# Designing a nanobody against the nucleoid-associated protein from 16SrX

Target sequence, possibly one domain of the protein: MSTDTNFIKKILKFQMEIDNVRSKLEKKEFHSEIGDIIIVLQGTRKVIDVQIVSPMILKDKDLLQENILLAFNDALEKIDIDFKKMINKITGGF

Starting nanobody, numbered sequentially along the chain: QVQLVESGGGLVQAGDSLRLSCAASGRTRSVAAMAWFRQAPGKEREFVAAIVGTGGSIYYADSVRGRFTISKDNAKNTVNLRMNSLKSEDTAIYYCAAGSSAYYDSDQEEDDFDYWGQGTQVTVSS

Co-folded model of the target and the binder:
């Protein structure tokens, strides 16, 4: 086997491991709560649920909008952190 | 912050039943899953049972499937583990855990659980 063939096999194996991590992440649900807003995402970044847990926030449109934005971004960040953690376990910290 | 307190552990005979309870307080609405783990002497902590997601899907480790039942009382914010047909191999410290993310399967990982109780001892004598 040539050196180029071995290198290509290593790239393909690494891609398969990345795909496996993505598949595991897709089987996961992530929750975030900012103020009276709860956002639930799947690891695919699909929105599953949005909850307003107290009607009092409805009296403050600006705060409601800000908390929704922060909750979405917090949940997305949790997904990114978890993806990086899974990748680090495979690559040994690259 | 979520605070978890286990209760119901004790000493029982093989074949007996026992019920564990986990009371949750604090910001429990952001919890994606509540689970039971256990650690036997000289062994690593292992998954036992979980309730996952807004749909409340339930998962068990193979070693306890059919003998243990996990349930949730939303009014009291408690999660219970009813353990039937106990064996000496079930002897362990049982931990309640909660996390803001969780898998939709029985392969739950400790690292996904951010909050832990102090544990309750279950001892099963022959």
């Amino acid at each position: 086997m040539s050196t180029d063939t071995n290198f290509i096999k290593k790239i393909l194996k690494f891609q398969m491991e990345i795909d496996n991590v993505r598949s595991k992440l897709e089987k996961k649900e992530f929750h975030s709560e900012i103020g009276d807003i709860i956002i639930v995402l799947q690891g695919t970044r699909k929105v599953i649920d949005v909850q307003i847990v107290s009607p009092m926030i409805l009296k403050d449109k600006d705060l409601l909008q800000e908390n929704i934005l922060l909750a979405f971004n917090d949940a997305l960040e949790k997904i990114d952190i978890d993806f990086k953690k899974m990748i680090n376990k495979i690559t040994g910290g690259f | 912050q979520v605070q978890l307190v286990e209760s119901g552990g004790g000493l029982v005979q093989a074949g007996d039943s026992l019920r564990l309870s986990c009371a949750a307080s604090g910001r429990t609405r952001s919890v994606a899953a509540m689970a039971w783990f256990r650690q036997a002497p000289g062994k690593e902590r292992e998954f036992v049972a979980a309730i996952v997601g807004t749909g409340g899907s339930i998962y068990y480790a193979d070693s306890v499937r059919g003998r243990f039942t996990i349930s949730k009382d939303n009014a009291k914010n408690t999660v219970n583990l009813r353990m039937n047909s106990l064996k000496s191999e079930d002897t362990a410290i049982y931990y309640c855990a909660a996390g803001s993310s969780a898998y939709y399967d029985s392969d739950q990982e400790e690292d996904d659980f951010d909050y832990w109780g102090q544990g309750t001892q279950v001892t099963v004598s022959s």

All structures and binding effects here are computed predictions, not laboratory measurements.

## Round 1

What does Asp111Glu do in the nanobody's CDR3 loop?

Result: It is predicted to be harmless, with no real gain. Either acid forms a salt bridge with target Lys89, so the extra length seems tolerated. The starting design stays.

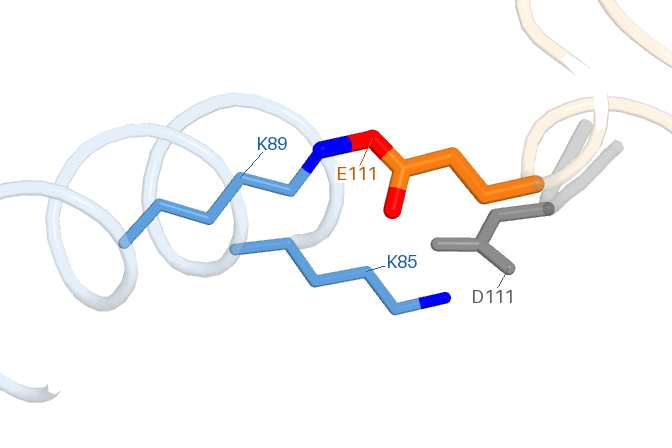
Asp111Glu beside target Lys85 and Lys89, with the old side chain gray, the new one orange and target residues blue. Dashes in these pictures mark polar contacts in a single prediction; the discussion ignores those that don't recur across predictions.

## Round 2

How does Ser100Ala + Ala102Ser in CDR3 fare?

Result: The pair is predicted to be harmful and is dropped. Originally, Ser100 and Ala102 hydrogen-bond backbone to backbone with target strand residues His31 and Glu29, respectively. The variant has no reliable binding pose, which these contacts alone do not explain.

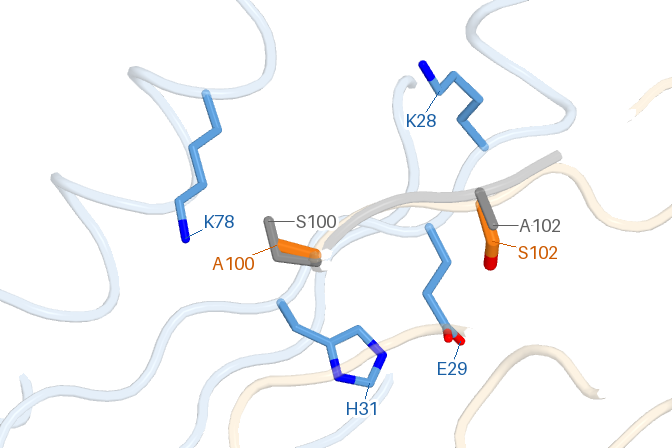
Ser100Ala + Ala102Ser near target Lys28, Glu29, His31 and Lys78.

## Round 3

What follows from Gly55Arg + Gly99Val, in CDR2 and CDR3?

Result: The predicted effect is harmful, so both glycines stay. Neither touches the target consistently, yet the variant's placement becomes uncertain. Glycine may permit loop shapes that larger residues resist.

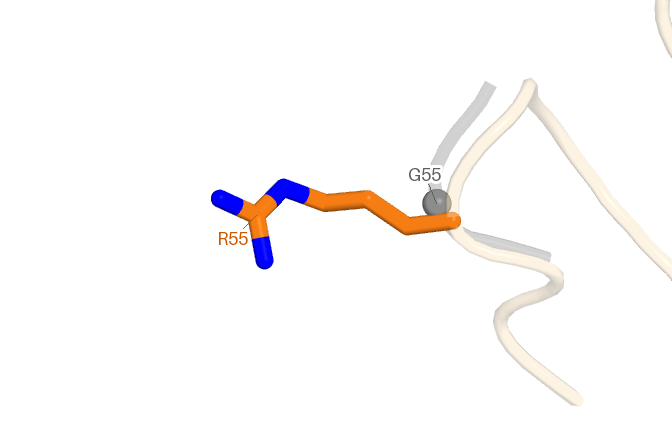
Gly55Arg laid onto the earlier pose, with no target residue close enough to draw.

## Round 4

What happens with Tyr104Pro + Gln108Tyr in CDR3?

Result: This combination is predicted to be harmful and is discarded. Tyr104 packs against target Lys27 and Glu29, hydrogen-bonds to Glu29 and pairs with the Lys27 backbone, while Gln108 has no lasting contact. Proline lacks both the aromatic ring and a backbone NH, which may explain why no dependable pose emerges.

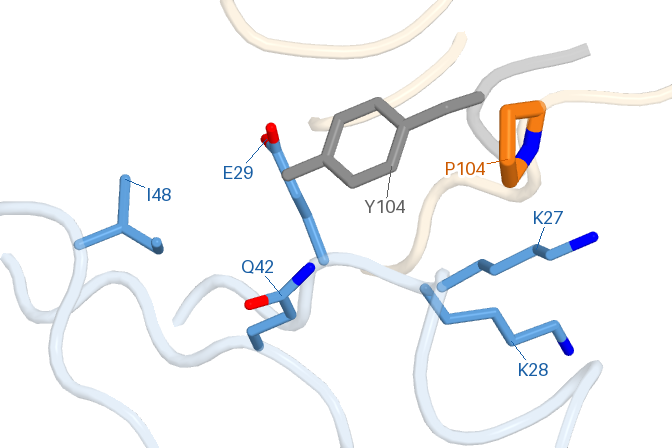
Tyr104Pro near target Lys27, Lys28 and Glu29.

## Round 5

How does Ala102Ile + Tyr104Phe compare?

Result: It too is predicted to be harmful and is set aside. Isoleucine adds bulk where the binder pairs with target Glu29, and phenylalanine lacks the hydroxyl that could bond to that residue. Either could underlie the uncertain pose.

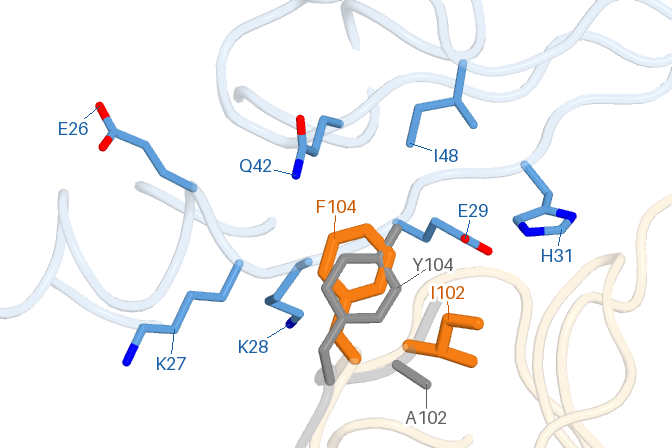
Ala102Ile + Tyr104Phe near target Lys27, Lys28, Glu29 and His31.

## Round 6

What does Ala102Lys do alone?

Result: Lysine is predicted to be harmful, and alanine stays. A positive charge might seem suited to target Glu29, but alanine's bond there uses the backbone, and the variant finds no convincing pose. The position may need a small side chain.

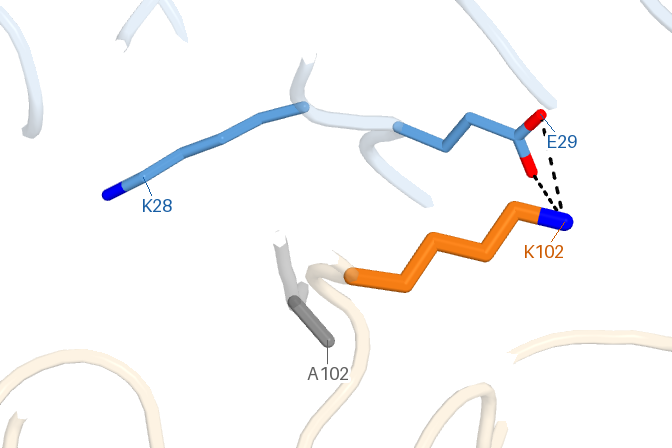
Ala102Lys beside target Lys28 and Glu29.

## Round 7

What comes of Thr54Phe + Ser101Tyr, in CDR2 and CDR3?

Result: The pair is predicted to be very helpful and gives the best design so far. Position 54 trades a backbone hydrogen bond to target Glu29 for packing against target His31, Val40 and Gln51. Where Ser101 touched only target Phe30, Tyr101 also packs against Lys28 and Asp82 and hydrogen-bonds to Asp82.

Both rings probably cover surface that the smaller residues could not reach, though their contributions cannot be separated. Elsewhere, binder Arg29 and Asp105 gain salt bridges to target Asp36 and Lys27, respectively, while binder Arg27 loses its bridge to target Glu33.

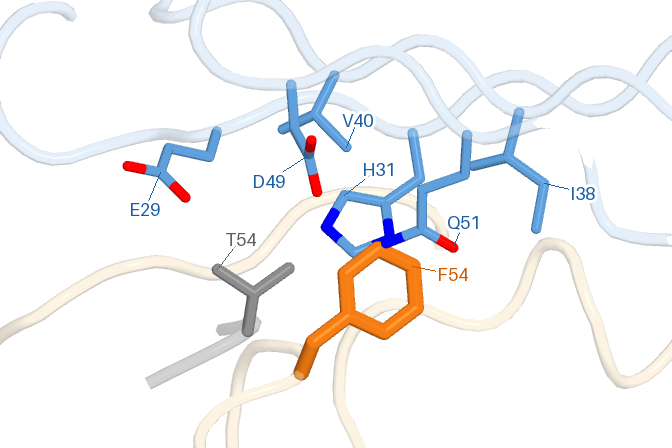
Thr54Phe near target Glu29, His31, Val40 and Gln51.

## Round 8

What is the effect of Ala32Leu + Ala102Arg, in CDR1 and CDR3?

Result: Together they are predicted to be very harmful, and neither is kept. Ala32 rests against target His31, and Ala102 pairs with target Glu29. With both enlarged, no reliable pose remains, perhaps because the loops cannot approach the strand as closely.

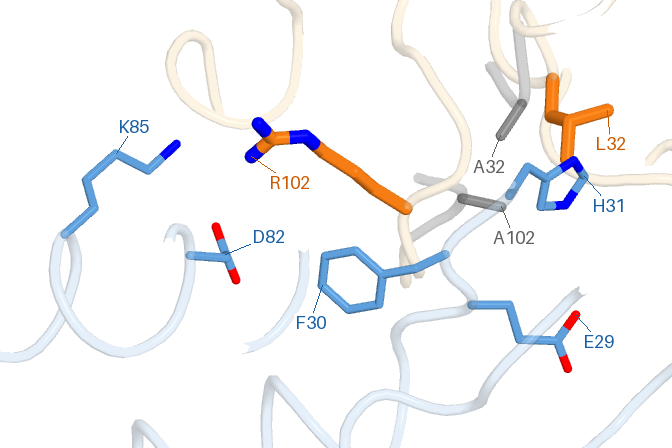
Ala32Leu + Ala102Arg laid onto the earlier pose near target Glu29, Phe30 and His31.

## Round 9

How does Ser100Asp fare in CDR3?

Result: Aspartate is predicted to be helpful, making this the best design so far. It preserves serine's backbone bond to target His31 and packing against target Lys78, and adds a salt bridge to that lysine. Matching a nearby positive charge is the likely benefit.

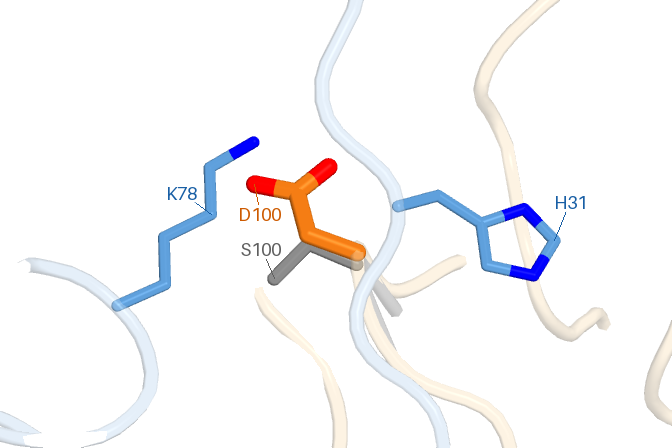
Ser100Asp beside target His31 and Lys78.

## Round 10

What happens with Phe54Leu + Ala102Leu?

Result: The prediction is very harmful, so the pair is dropped. Leucine removes the flat ring lying against target His31 and Gln51, and adds bulk beside target Glu29. Either change might unsettle the pose, which is now uncertain.

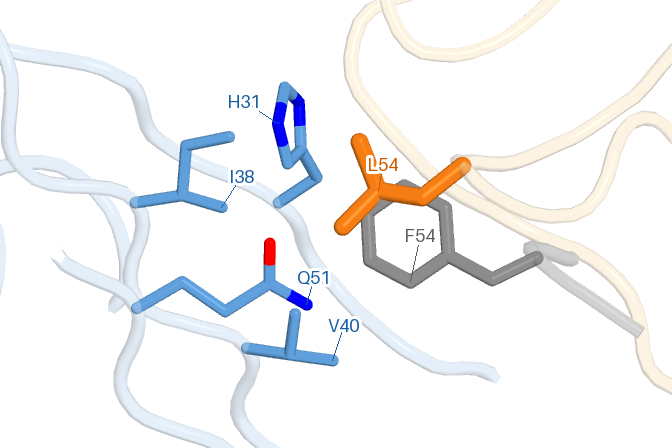
Phe54Leu near target His31, Ile38, Val40 and Gln51.

## Round 11

What does Val31Tyr + Ala102Trp do, in CDR1 and CDR3?

Result: These mutations are predicted to be very harmful and are discarded. Binder Val31 only grazes target His31, while Ala102 sits against the backbone of target Glu29. The variant cannot be placed confidently, possibly because large rings crowd the strand.

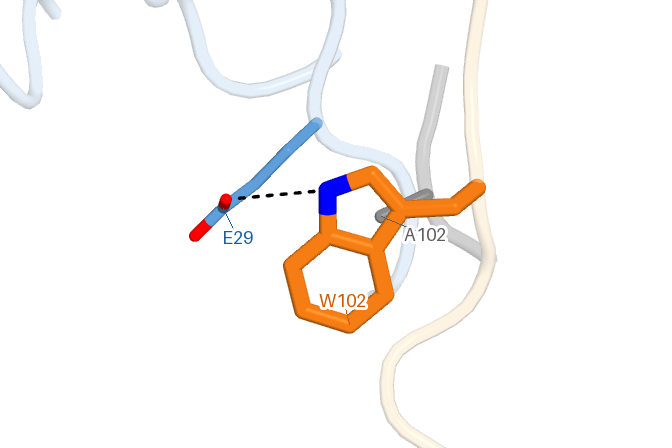
Ala102Trp beside target Glu29.

## Round 12

How does Phe54Gly + Asp111Glu compare?

Result: It is predicted to be very harmful and is not kept. Phe54 packs against target His31 and Gln51, while Asp111 now contacts target Lys85 as well as bridging to Lys89. The variant has no dependable pose. Since Asp111Glu was tolerated in the starting design, losing the ring is the likelier cause, though unproven.

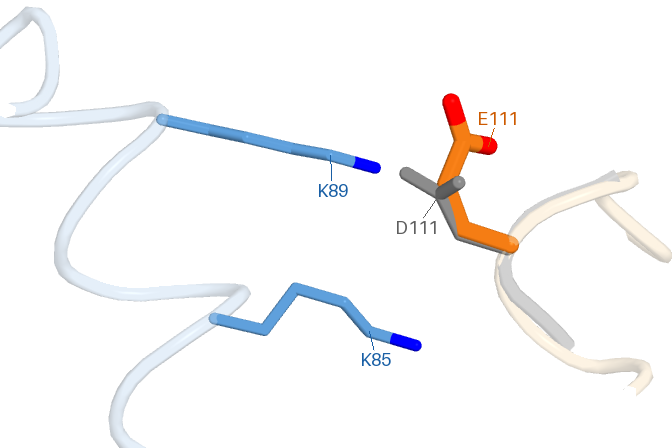
Asp111Glu laid onto the earlier pose beside target Lys85 and Lys89.

## Round 13

What follows from Glu109Val in CDR3?

Result: Valine is predicted to be very harmful, so glutamate stays. Glu109 forms a salt bridge with Lys89 on a target helix, which a short, uncharged side chain cannot replace. The pose becomes unreliable, suggesting that this charge helps anchor the loop.

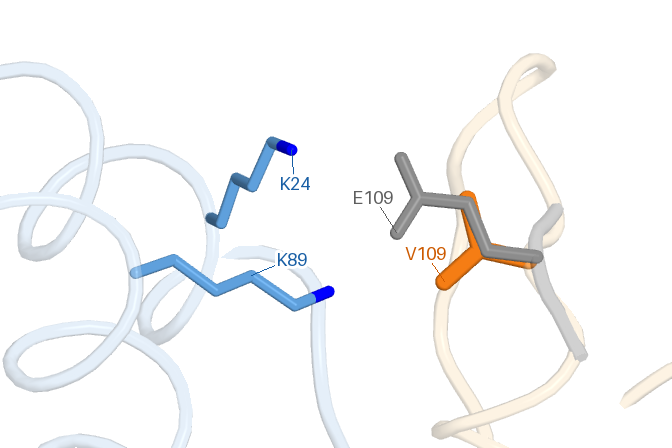
Glu109Val laid onto the earlier pose near target Lys24 and Lys89.

## Round 14

What does Ala102Val do alone?

Result: Even this modest enlargement is predicted to be very harmful, and alanine is retained. No convincing pose survives. Branching close to the backbone may obstruct the pairing with target Glu29.

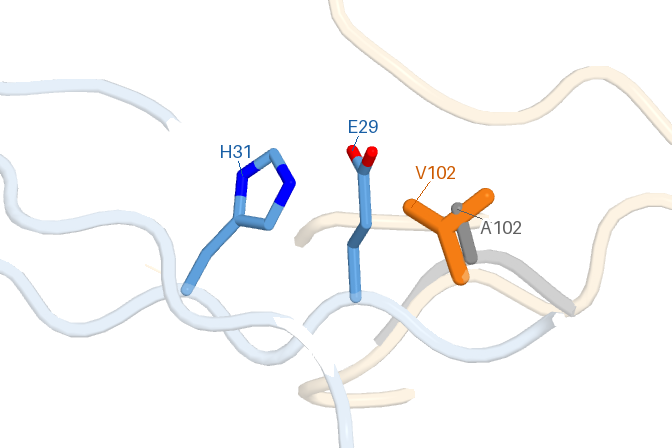
Ala102Val beside target Glu29 and His31.

## Round 15

What comes of Ser30Gly + Gln108Tyr, in CDR1 and CDR3?

Result: The pair is predicted to be helpful, and both enter the best design so far. Ser30 packed against target Glu33, whereas Gly30 hydrogen-bonds to it through the backbone, perhaps aided by glycine's flexibility. Position 108 has no lasting target contact before or after. The contacts point toward glycine, but neither mutation is tested alone.

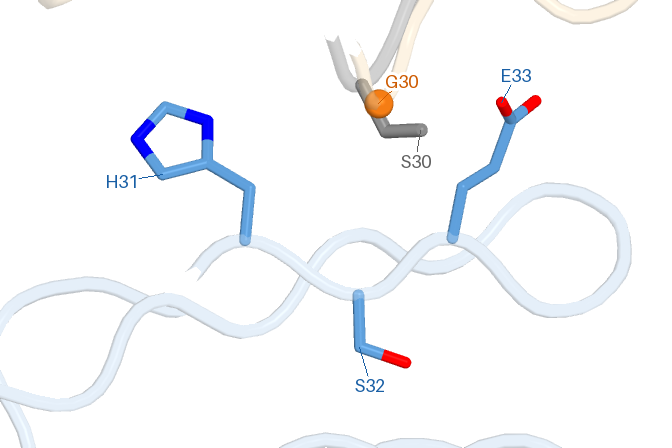
Ser30Gly near target His31, Ser32 and Glu33.

## Round 16

How does Asp100Glu + Tyr103Asp fare in CDR3?

Result: This is predicted to be very harmful and is dropped. Glutamate lengthens the acid that bridges to target Lys78, and aspartate removes the ring packed against target Lys24, Lys27 and Lys28. No reliable pose remains, so charge may be a poor substitute for that packing, although the longer acid could also contribute.

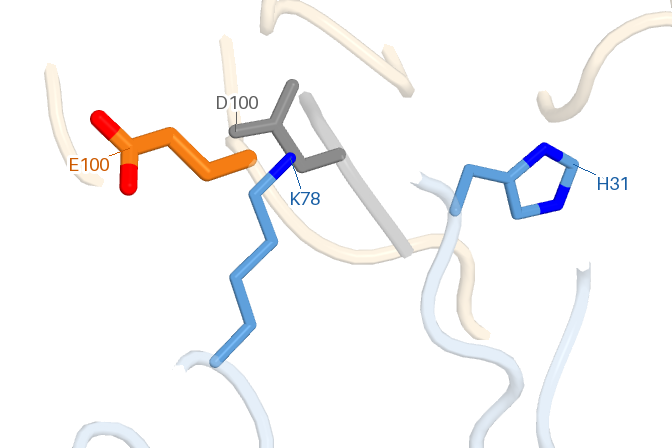
Asp100Glu beside target His31 and Lys78.

## Round 17

What is the effect of Arg27Lys in CDR1?

Result: The swap is predicted to be harmless but no improvement, so arginine stays. Arginine hydrogen-bonds to the backbone of target Glu33, while lysine only brushes that residue. This bond apparently matters little.

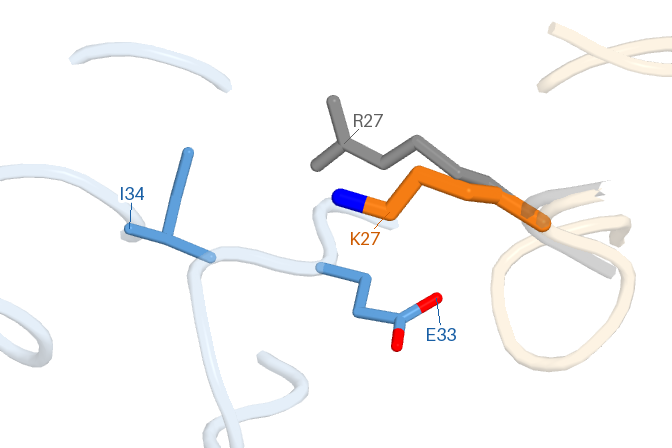
Arg27Lys beside target Glu33 and Ile34.

## Round 18

What happens with Asp105Glu + Asp112Leu in CDR3?

Result: The pair is predicted to be very harmful and is discarded. Asp105 and Asp112 form salt bridges with target Lys27 and Lys28, respectively. Glutamate changes the reach of one acid and leucine removes the other's charge, and either could account for the uncertain pose.

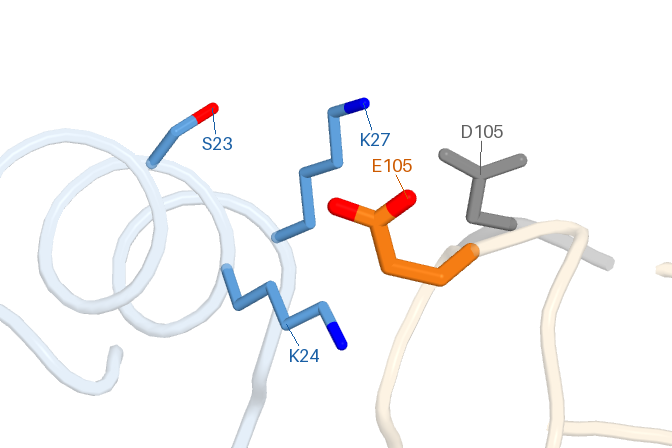
Asp105Glu laid onto the earlier pose near target Ser23, Lys24 and Lys27.

## Round 19

What does Arg29Asn + Tyr104Phe do, in CDR1 and CDR3?

Result: The predicted effect is very harmful, and neither is kept. Asn29 still touches target Glu33 but loses arginine's packing against Val53 and salt bridge to Asp36. Phe104 keeps the backbone bond to target Lys27 and packing against Glu29, but loses the hydrogen bond to Glu29.

Binder Gly30 also loses its bond to target Glu33, binder Asp100 loses its bridge to target Lys78, and binder Phe54 exchanges target Gln51 for Ile38. The effects appear to spread across the interface.

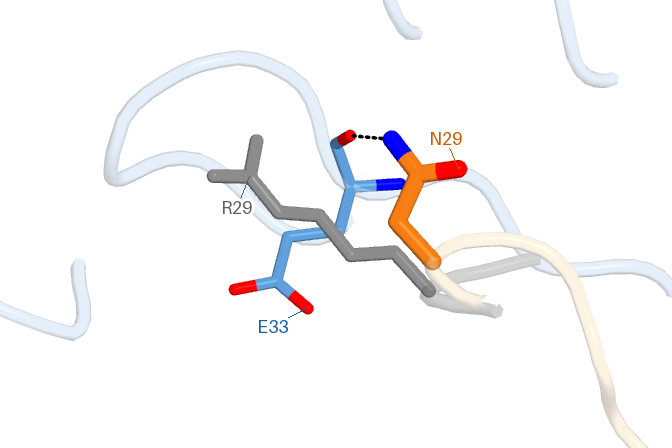
Arg29Asn beside target Glu33, with the old binder laid onto the new pose.

## The final design

The best design overall comes from round 15 and carries Ser30Gly + Thr54Phe + Ser100Asp + Ser101Tyr + Gln108Tyr. It is predicted to bind far better than the start, with a confidently modelled interface.

Final sequence: QVQLVESGGGLVQAGDSLRLSCAASGRTRGVAAMAWFRQAPGKEREFVAAIVGFGGSIYYADSVRGRFTISKDNAKNTVNLRMNSLKSEDTAIYYCAAGDYAYYDSDYEEDDFDYWGQGTQVTVSS

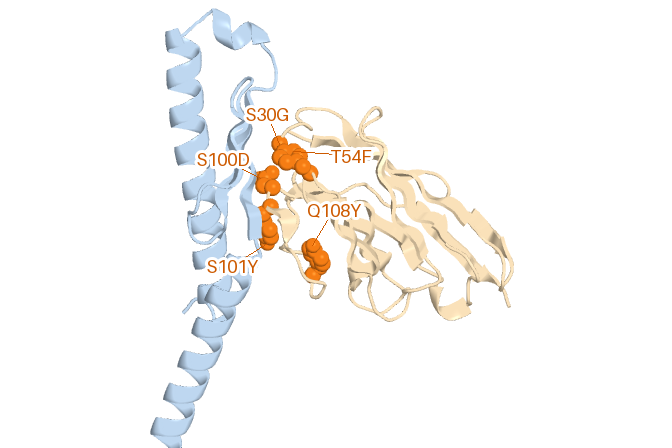
The final complex, with the target pale blue, the binder pale orange and the changed side chains as orange spheres.

## What this target wants from a binder

The predictions favor backbone pairing of binder positions 100, 102 and 104 with target His31, Glu29 and Lys27. Alanine suits position 102, since every variant replacing it fares worse. Aromatic rings surround this pairing: binder Phe54 against target His31 and Gln51, Tyr101 against Phe30 and Asp82, Tyr103 against Lys24, Lys27 and Lys28, and Tyr104 against Glu29.

They also favor CDR3 acids facing the target's lysines: Asp100 to Lys78, Asp105 to Lys27, Asp107 to Lys24, Glu109 to Lys89, Asp111 to Lys85 and Lys89, and Asp112 to Lys28. In CDR1, Arg29 and Gly30 complement target Asp36 and Glu33.

The changes to avoid are enlarging binder Ala102 and removing the charge of Glu109. On the less certain evidence of paired mutations, the predictions also discourage shrinking the interface rings or neutralizing binder Arg29 or Asp112.